The target was a DUF2188 domain-containing protein from Cupriavidus.

Target sequence: MVGHNVHVVPAGDRWAVVADGGHGRETFRTQEEAVASGTEKARQREVDLFVHGRDGQTRARNSYGQDPHNIRGRPM

Starting antibody Fv, with heavy (HC) and light (LC) chains each numbered sequentially: VH: EVQLVESGGGLVQPGGSLRLSCAASGFTSSYYAAHWVRQAPGKGLEWVASIDPYNGKTYYADSVKGRFTISADTSKNTAYLQMNSLRAEDTAVYYCARASIIGGYSYIFYWGQGTLVTVSS VL: DIQMTQSPSSLSASVGDRVTITCRASQSIEDNLAWYQQKPGKAPKLLIYSADLLRSGVPSRFSGSRSGTDFTLTISSLQPEDFATYYCQQSDSSGGLTFGQGTKVEIK

Predicted complex (target, then binder):
Amino acid sequence: MVGHNVHVVPAGDRWAVVADGGHGRETFRTQEEAVASGTEKARQREVDLFVHGRDGQTRARNSYGQDPHNIRGRPM
Amino acid sequence: EVQLVESGGGLVQPGGSLRLSCAASGFTSSYYAAHWVRQAPGKGLEWVASIDPYNGKTYYADSVKGRFTISADTSKNTAYLQMNSLRAEDTAVYYCARASIIGGYSYIFYWGQGTLVTVSS
Amino acid sequence: DIQMTQSPSSLSASVGDRVTITCRASQSIEDNLAWYQQKPGKAPKLLIYSADLLRSGVPSRFSGSRSGTDFTLTISSLQPEDFATYYCQQSDSSGGLTFGQGTKVEIK
């Protein structure tokens, strides 16, 4: 049940990136800053990024998920 | 504006059935969990049933398993709770709820106004 | 199953007081905790999610914190509109929700 995806969510008048169980999570003044940080985490972890509005609803889902075929191991 | 409106509550005898509806409007996303939460008069909140938005699985409190069924009709943006074999202890205000899933967990950003179910002889 | 033990069950306070409500989980739940406010005859309202994230539009006098399995809701300076019942909630791994039994905050 515990999700491994990355979420950009409101935190009062700031924005937070929720990526793991939560100590020391970074907050940002703008959603754009939080999205930039969340995108980098989602790319590194090869998971989805969910971006939430002030009302809690998901506004965007950006997928960086693993291809189940093993072609990513080939040298470029 | 986001709204959740419950309907279908009323007075029913023990052993009877009711079907509750929860009409939703103003939602722009399908990534929410649907819950039913009830509150007996003067008591706290008790979770009843859920639908997981990612896999469609349904979950029930032990007190209602086998008697209640949660379902949804996405074309009508409506969730339902079918309640069979009702008992006096099912008497409560029933809230429908929509939760955002954040980090794998439900947080209920939207509650309906509640509909009263009274189970009495 | 995870039990949520909320304390106190009730308290009396004056406008301007600092109020602290505690919810204890029977085992580790990470930051998996929400706080709701409910006034008589009304549906609950979400105040705080993920233990310490304030919902937009909720006054900054509300805050949440975690120490291990102990979670705290704090109202830094109680206002007349804050007299209500407060519930904590976690999400079960089985797909359900578990609420604390509630804390009623009454005027002194």

All structures and binding effects described here came from calculation, not from experiment.

Trial 1 changed HC tyrosine 31 to leucine, HC tyrosine 54 to threonine and LC leucine 53 to glutamate. HC Tyr31 had rested against target Phe50, Thr58 and Arg61, also hydrogen-bonding to the arginine. HC Tyr54 had grazed target Phe50, and LC Leu53 had covered target Ala16 and Arg25. Predicted binding was much weaker, and the starting design remained the incumbent. The variant could not be placed reliably, perhaps because nonpolar contact was removed from both chains at once.

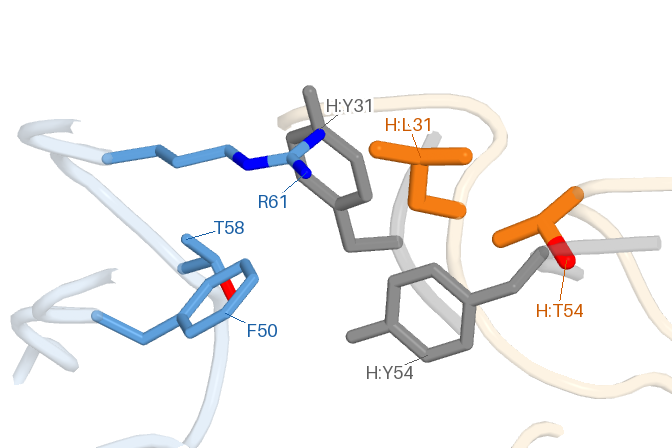
HC tyrosine 31 to leucine and tyrosine 54 to threonine, laid onto the earlier pose, with old side chains gray, new ones orange and target Phe50, Thr58 and Arg61 blue. Throughout, dashed lines are the polar contacts of just the one model drawn; the description keeps to bonds found in a majority of the models.

Trial 2 took HC serine 100 to leucine, LC aspartate 31 to asparagine and LC glycine 95 to serine. The serine had hydrogen-bonded to the target's Gly56 backbone, the aspartate had touched Gly22 and formed a salt bridge with Arg25, and the glycine had no lasting contact. Computed binding went down. The antibody docked differently, with HC Leu100 on target Glu32, Val35 and Ala36 and neither LC residue engaged. Losing polar anchors may have released the original pose.

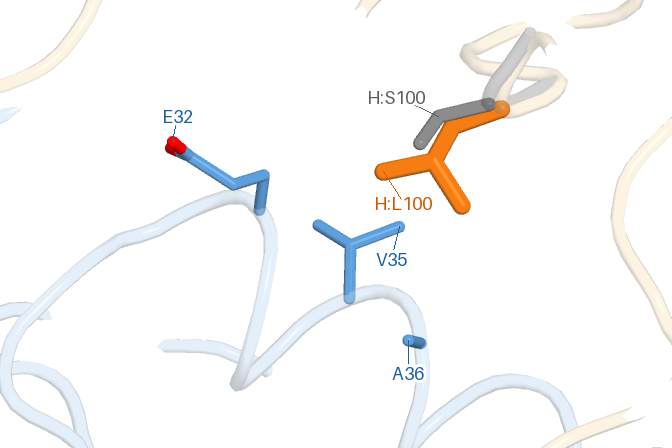
HC serine 100 to leucine beside target Glu32, Val35 and Ala36, with the old binder laid onto the new pose.

Trial 3 changed LC serine 50 to leucine and LC serine 56 to tyrosine. The former's backbone had hydrogen-bonded to target Arg25, while the latter had bonded to Arg54 and the Gly12 backbone. The calculation favored the pair, which became the incumbent. LC Leu50 kept the backbone bond and reached target Val18, and LC Tyr56 lay against Arg54 without the serine's bonds. Added packing apparently outweighed the losses, which included HC Tyr31's hold on target Phe50 and Arg61 and HC Ile102's on Val18.

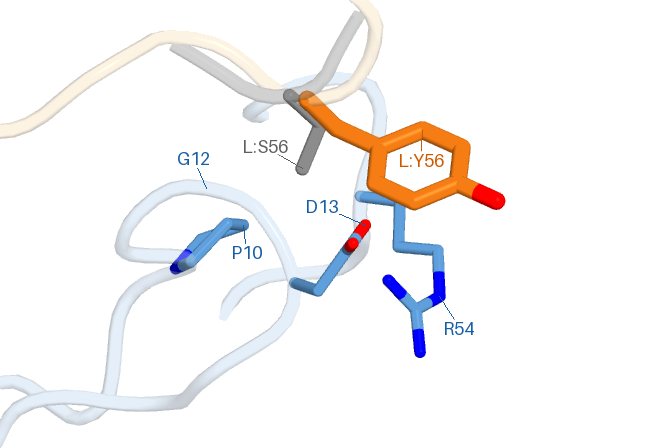
LC serine 56 to tyrosine, with target Pro10, Gly12, Asp13 and Arg54.

Trial 4 combined HC phenylalanine 27 to leucine, HC glycine 103 to glutamate and LC leucine 50 to phenylalanine. The old residues had met target Gln57, His7, and Val18 and Arg25, respectively. The predicted effect was negative. HC Leu27 only brushed Gln57, but HC Glu103 added hydrogen bonds to the target backbone from Ala19 to Gly21, and LC Phe50 spread over Val18, Gly21 and Arg25. These gains left the result unexplained, though burying a charge may have been costly.

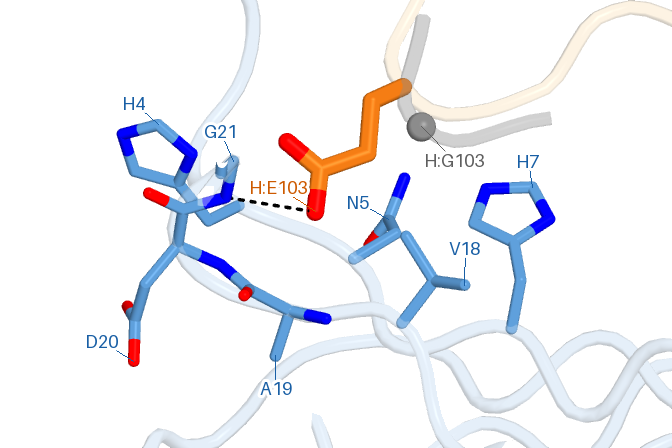
HC glycine 103 to glutamate, with target His7 and Val18 through Gly21.

In trial 5, the substitutions were HC serine 29 to lysine, LC tyrosine 49 to valine and LC aspartate 52 to alanine. The serine had hydrogen-bonded to target Gln57 and Thr58, the framework tyrosine had covered Val9 and bonded to the Pro10 backbone, and the aspartate had paired with Arg25. The set was computed to be unfavorable. All those interactions faded, so any of the three could have been responsible.

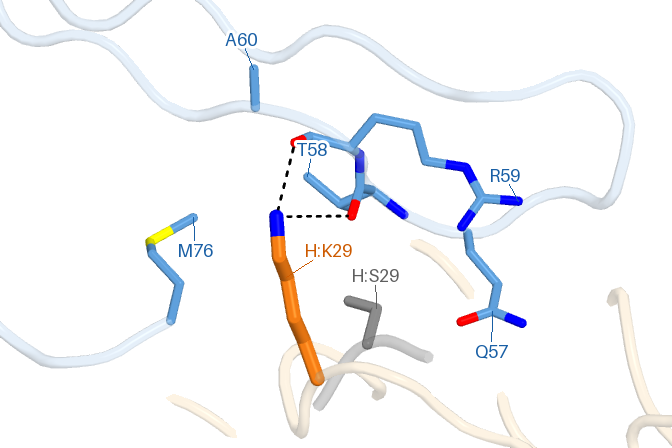
HC serine 29 to lysine, near target Gln57, Thr58 and Arg59.

Trial 6 changed HC tyrosine 31 to phenylalanine and HC tyrosine 32 to phenylalanine. The first had retained contact only with target Thr58, and the second had no stable partner. Predicted binding was stronger, making this the incumbent. In a shifted pose, HC Phe31 met target Thr58 and Arg61, and HC Phe32 met Gln57. Without hydroxyls to desolvate, the rings probably settled more easily against the surface.

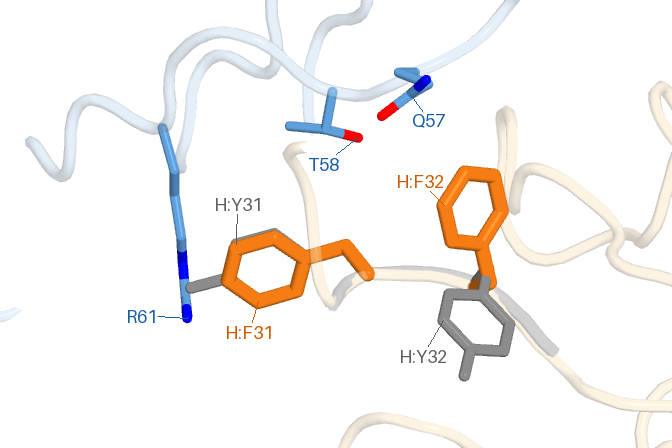
HC tyrosines 31 and 32 to phenylalanine, with target Gln57, Thr58 and Arg61.

Trial 7 paired HC isoleucine 101 to valine with LC tyrosine 49 to arginine. The isoleucine had skimmed target His7 and His52, and the tyrosine still held Val9 and Pro10. Computed binding went down sharply. The pose moved, and HC Val101 remained marginal. LC Arg49 kept the bond to target Pro10 but lost Val9, suggesting that the ring's nonpolar face mattered beyond the hydrogen bond.

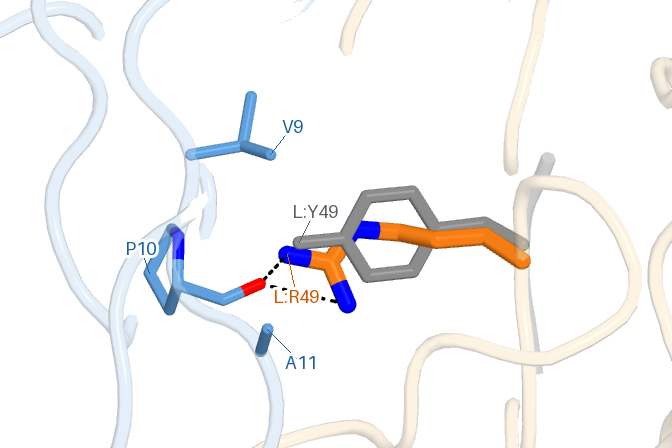
LC tyrosine 49 to arginine, with target Val9, Pro10 and Ala11.

Trial 8 changed LC leucine 53 to tryptophan and LC tyrosine 56 to serine. The leucine had sat on target Ala16 and Arg25, the tyrosine on Arg54. The calculation strongly disfavored this variant. It adopted another pose, with LC Trp53 on target Val51, His52, Gly53 and Arg59, and LC Ser56 disengaged. The indole may have been too large for the leucine's site.

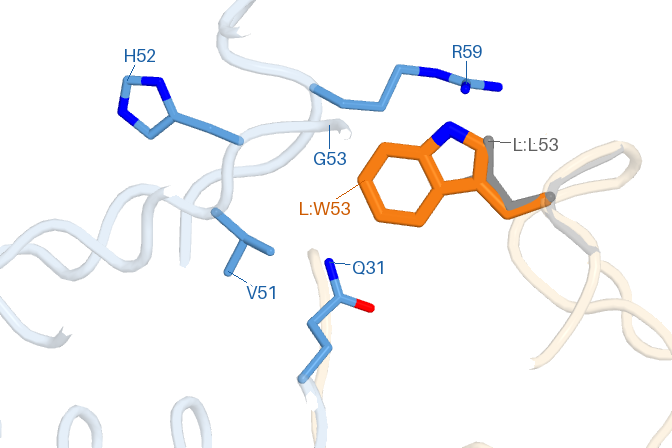
LC leucine 53 to tryptophan near target Val51, His52, Gly53 and Arg59, with the old binder laid onto the new pose.

Trial 9 brought together HC phenylalanine 27 to tryptophan, HC isoleucine 101 to leucine and LC aspartate 31 to asparagine. The HC residues had made only glancing contact, with target Gln57 and with His7 and His52 respectively, while the aspartate had paired with Arg25. The predicted effect was positive, and all three entered the incumbent. HC Trp27 leaned on target Gln57, HC Leu101 reached Met76, and LC Asn31 traded the salt bridge for a bond to the Gly22 backbone. HC Gly26 and Gly104 gained backbone hydrogen bonds to target Gln57 and Met76, respectively. A closer grip on those two residues plausibly helped, though no substitution was isolated.

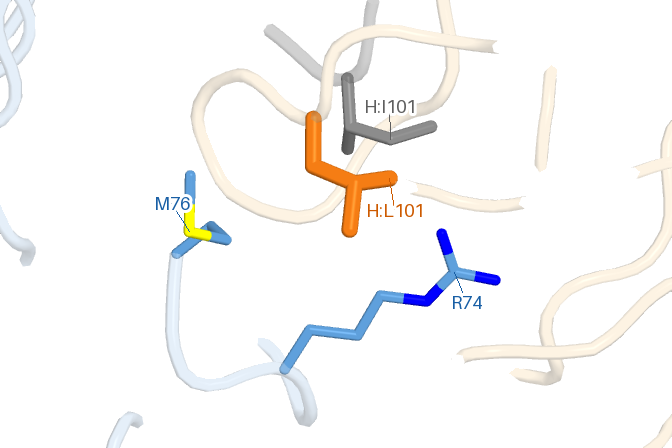
HC isoleucine 101 to leucine, with target Arg74 and Met76.

Trial 10 changed HC glycine 104 to aspartate and LC tyrosine 56 to asparagine, whose partners had been the target's Met76 backbone and Arg54. Predicted binding was far weaker. As the pose shifted, HC Asp104 merely grazed target His7, LC Asn56 hardly reached Arg54, and HC Leu101 left Met76. The backbone pairing may have needed glycine's small size or flexibility.

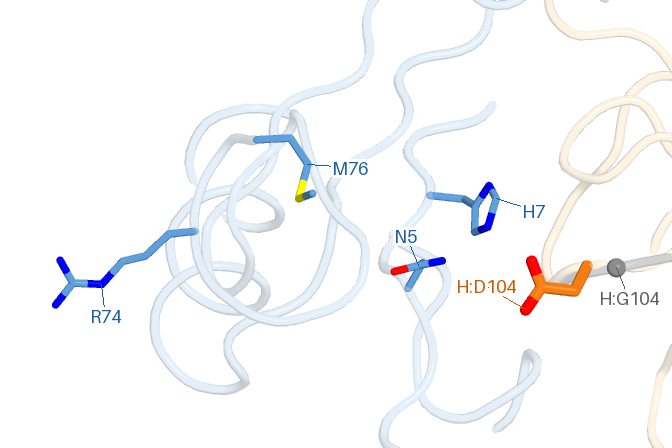
HC glycine 104 to aspartate, with target Asn5, His7, Arg74 and Met76.

Trial 11 took HC phenylalanine 31 to leucine, LC tyrosine 49 to tryptophan and LC glycine 95 to arginine. The phenylalanine had by then spanned target Phe50, Thr58, Arg61 and Met76; the tyrosine had held Val9 and Pro10, and the glycine had brushed Arg74. This combination was computed to be unfavorable. LC Trp49 preserved the tyrosine's contacts and LC Arg95 found none. HC Leu31 lost target Arg61 and Met76 in a shifted pose, perhaps being too small to span the patch.

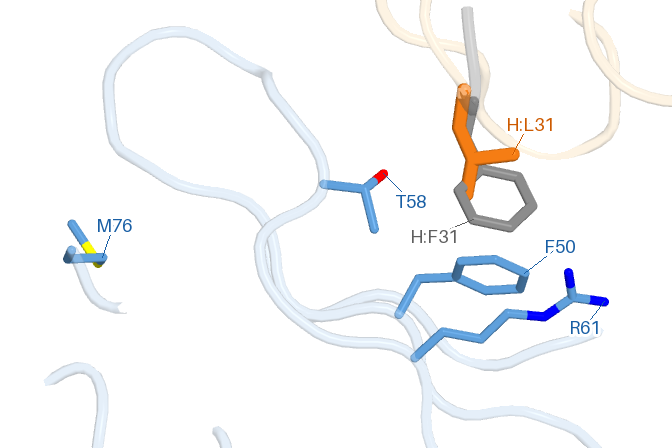
HC phenylalanine 31 to leucine, with target Phe50, Thr58, Arg61 and Met76.

Trial 12 changed HC phenylalanine 31 to serine, HC alanine 33 to phenylalanine and LC leucine 53 to serine. HC Phe31 had occupied that same patch, the alanine had no steady partner, and the leucine had touched target Ala11 and Arg25. Computed binding went down a long way. Neither new HC residue engaged, and the shifted HC loop lost backbone bonds to target Gln57. LC Ser53 hydrogen-bonded to target Arg25, apparently poor compensation for the lost packing.

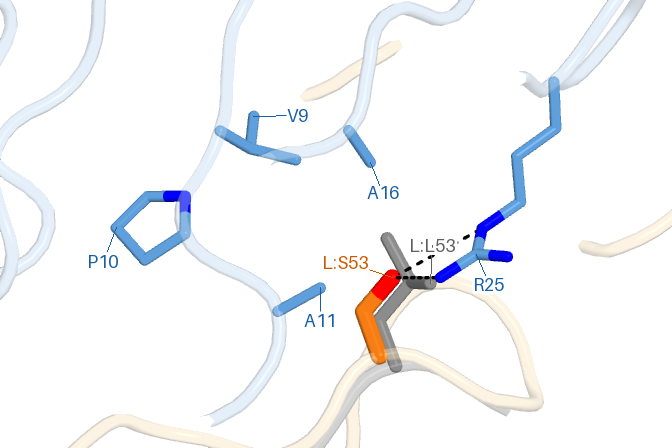
LC leucine 53 to serine, with target Ala11, Ala16 and Arg25.

Trial 13 combined HC phenylalanine 31 to aspartate, LC leucine 50 to serine and LC serine 93 to tyrosine. The phenylalanine had covered the target's Phe50 patch and the leucine Val18, while the serine had been unengaged. The calculation disfavored the set. The pose shifted, with LC Tyr93 reaching target Met1 and LC Ser50 losing Val18. HC Asp31 only hydrogen-bonded to target Thr58, forming no salt bridge with Arg61. Lost nonpolar contact was again the likely cost.

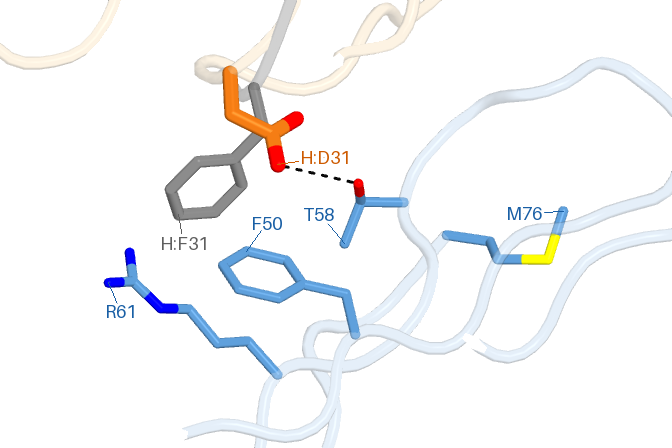
HC phenylalanine 31 to aspartate, with target Phe50, Thr58, Arg61 and Met76.

Trial 14 changed HC leucine 101 to isoleucine and LC tyrosine 56 to serine, which had touched target Met76 and Arg54, respectively. Predicted binding was weaker. LC Ser56 still met Arg54 and hydrogen-bonded to it, but the pose moved and both HC Ile101 and Gly104 lacked contact with Met76. Leucine's branching, farther from the backbone, may have suited that reach better.

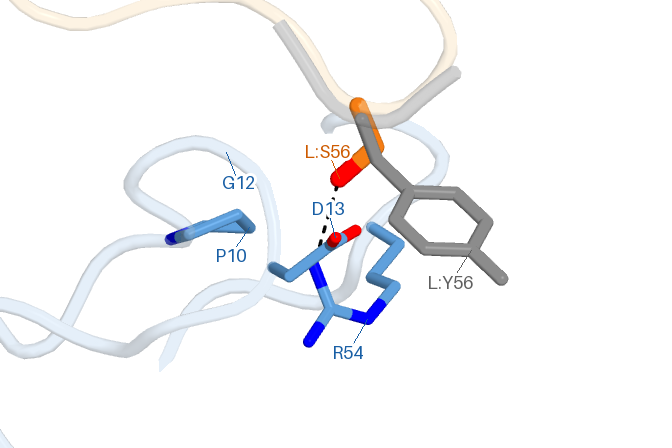
LC tyrosine 56 to serine, with target Pro10, Gly12, Asp13 and Arg54.

Trial 15 paired HC serine 106 to glycine with LC aspartate 52 to alanine. The serine had no persistent contact, and the aspartate had formed the remaining salt bridge to target Arg25. The predicted effect was strongly negative. No dependable pose emerged, although the same alanine had allowed one in trial 5, when LC Asp31 was still present. Leaving Arg25 without an acidic partner, or loosening the HC loop, could have accounted for the difference.

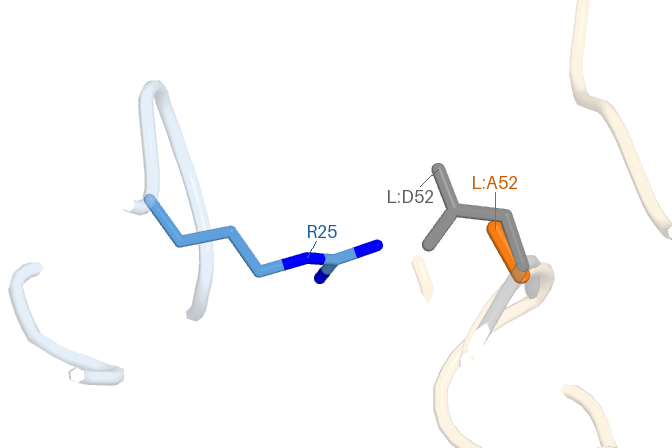
LC aspartate 52 to alanine beside target Arg25, laid onto the earlier pose.

Trial 16 changed HC serine 100 to alanine and LC leucine 50 to isoleucine. The serine had bonded to the target's Gly56 backbone, and the leucine had touched Val18 while its backbone bonded to Arg25. Computed binding went down. LC Ile50 kept Val18, but both hydrogen bonds disappeared and HC Leu101 slipped off target Met76, suggesting that those bonds had helped hold the pose.

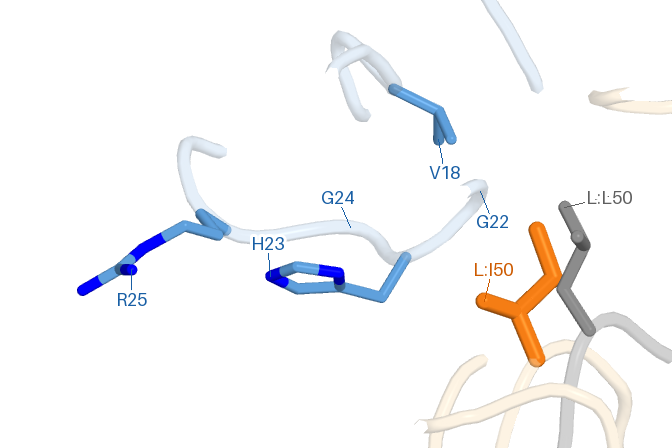
LC leucine 50 to isoleucine, with target Val18 and Gly22 through Arg25.

The best design was the incumbent from trial 9, carrying HC Trp27, Phe31, Phe32 and Leu101 and LC Asn31, Leu50 and Tyr56. Its predicted binding was far stronger than the starting design's, with a confidently modelled interface.

Final sequence: VH: EVQLVESGGGLVQPGGSLRLSCAASGWTSSFFAAHWVRQAPGKGLEWVASIDPYNGKTYYADSVKGRFTISADTSKNTAYLQMNSLRAEDTAVYYCARASLIGGYSYIFYWGQGTLVTVSS VL: DIQMTQSPSSLSASVGDRVTITCRASQSIENNLAWYQQKPGKAPKLLIYLADLLRYGVPSRFSGSRSGTDFTLTISSLQPEDFATYYCQQSDSSGGLTFGQGTKVEIK

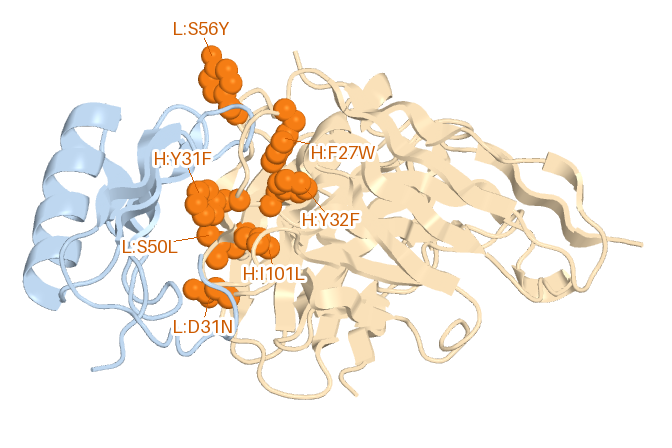
The final complex, with the target pale blue, the binder pale orange and side chains differing from the start as orange spheres.

Because substitutions always came in groups, preferences at single positions remained inferences. On the HC, the predictions favored phenylalanine at 31 across target Phe50, Thr58, Arg61 and Met76, a large aromatic at 27 against Gln57, and leucine at 101 with glycine at 104 for Met76. They also favored keeping the small polar residues at HC 28, 29 and 100 along target Gly56 and Gln57. HC Ile102 and Gly103 at target His7, and HC Tyr110 at Asp55, held their places in the best design.

On the LC, the predictions favored an aromatic at 49 over target Val9 and Pro10, leucines at 50 and 53 around Val18, Ala11 and Arg25, aspartate at 52 for Arg25, and tyrosine at 56 against Arg54. They disfavored variants that shrank these packing residues or made them polar, put tryptophan at LC 53, replaced HC Gly103 or Gly104 with acids, or left target Arg25 without an acidic partner.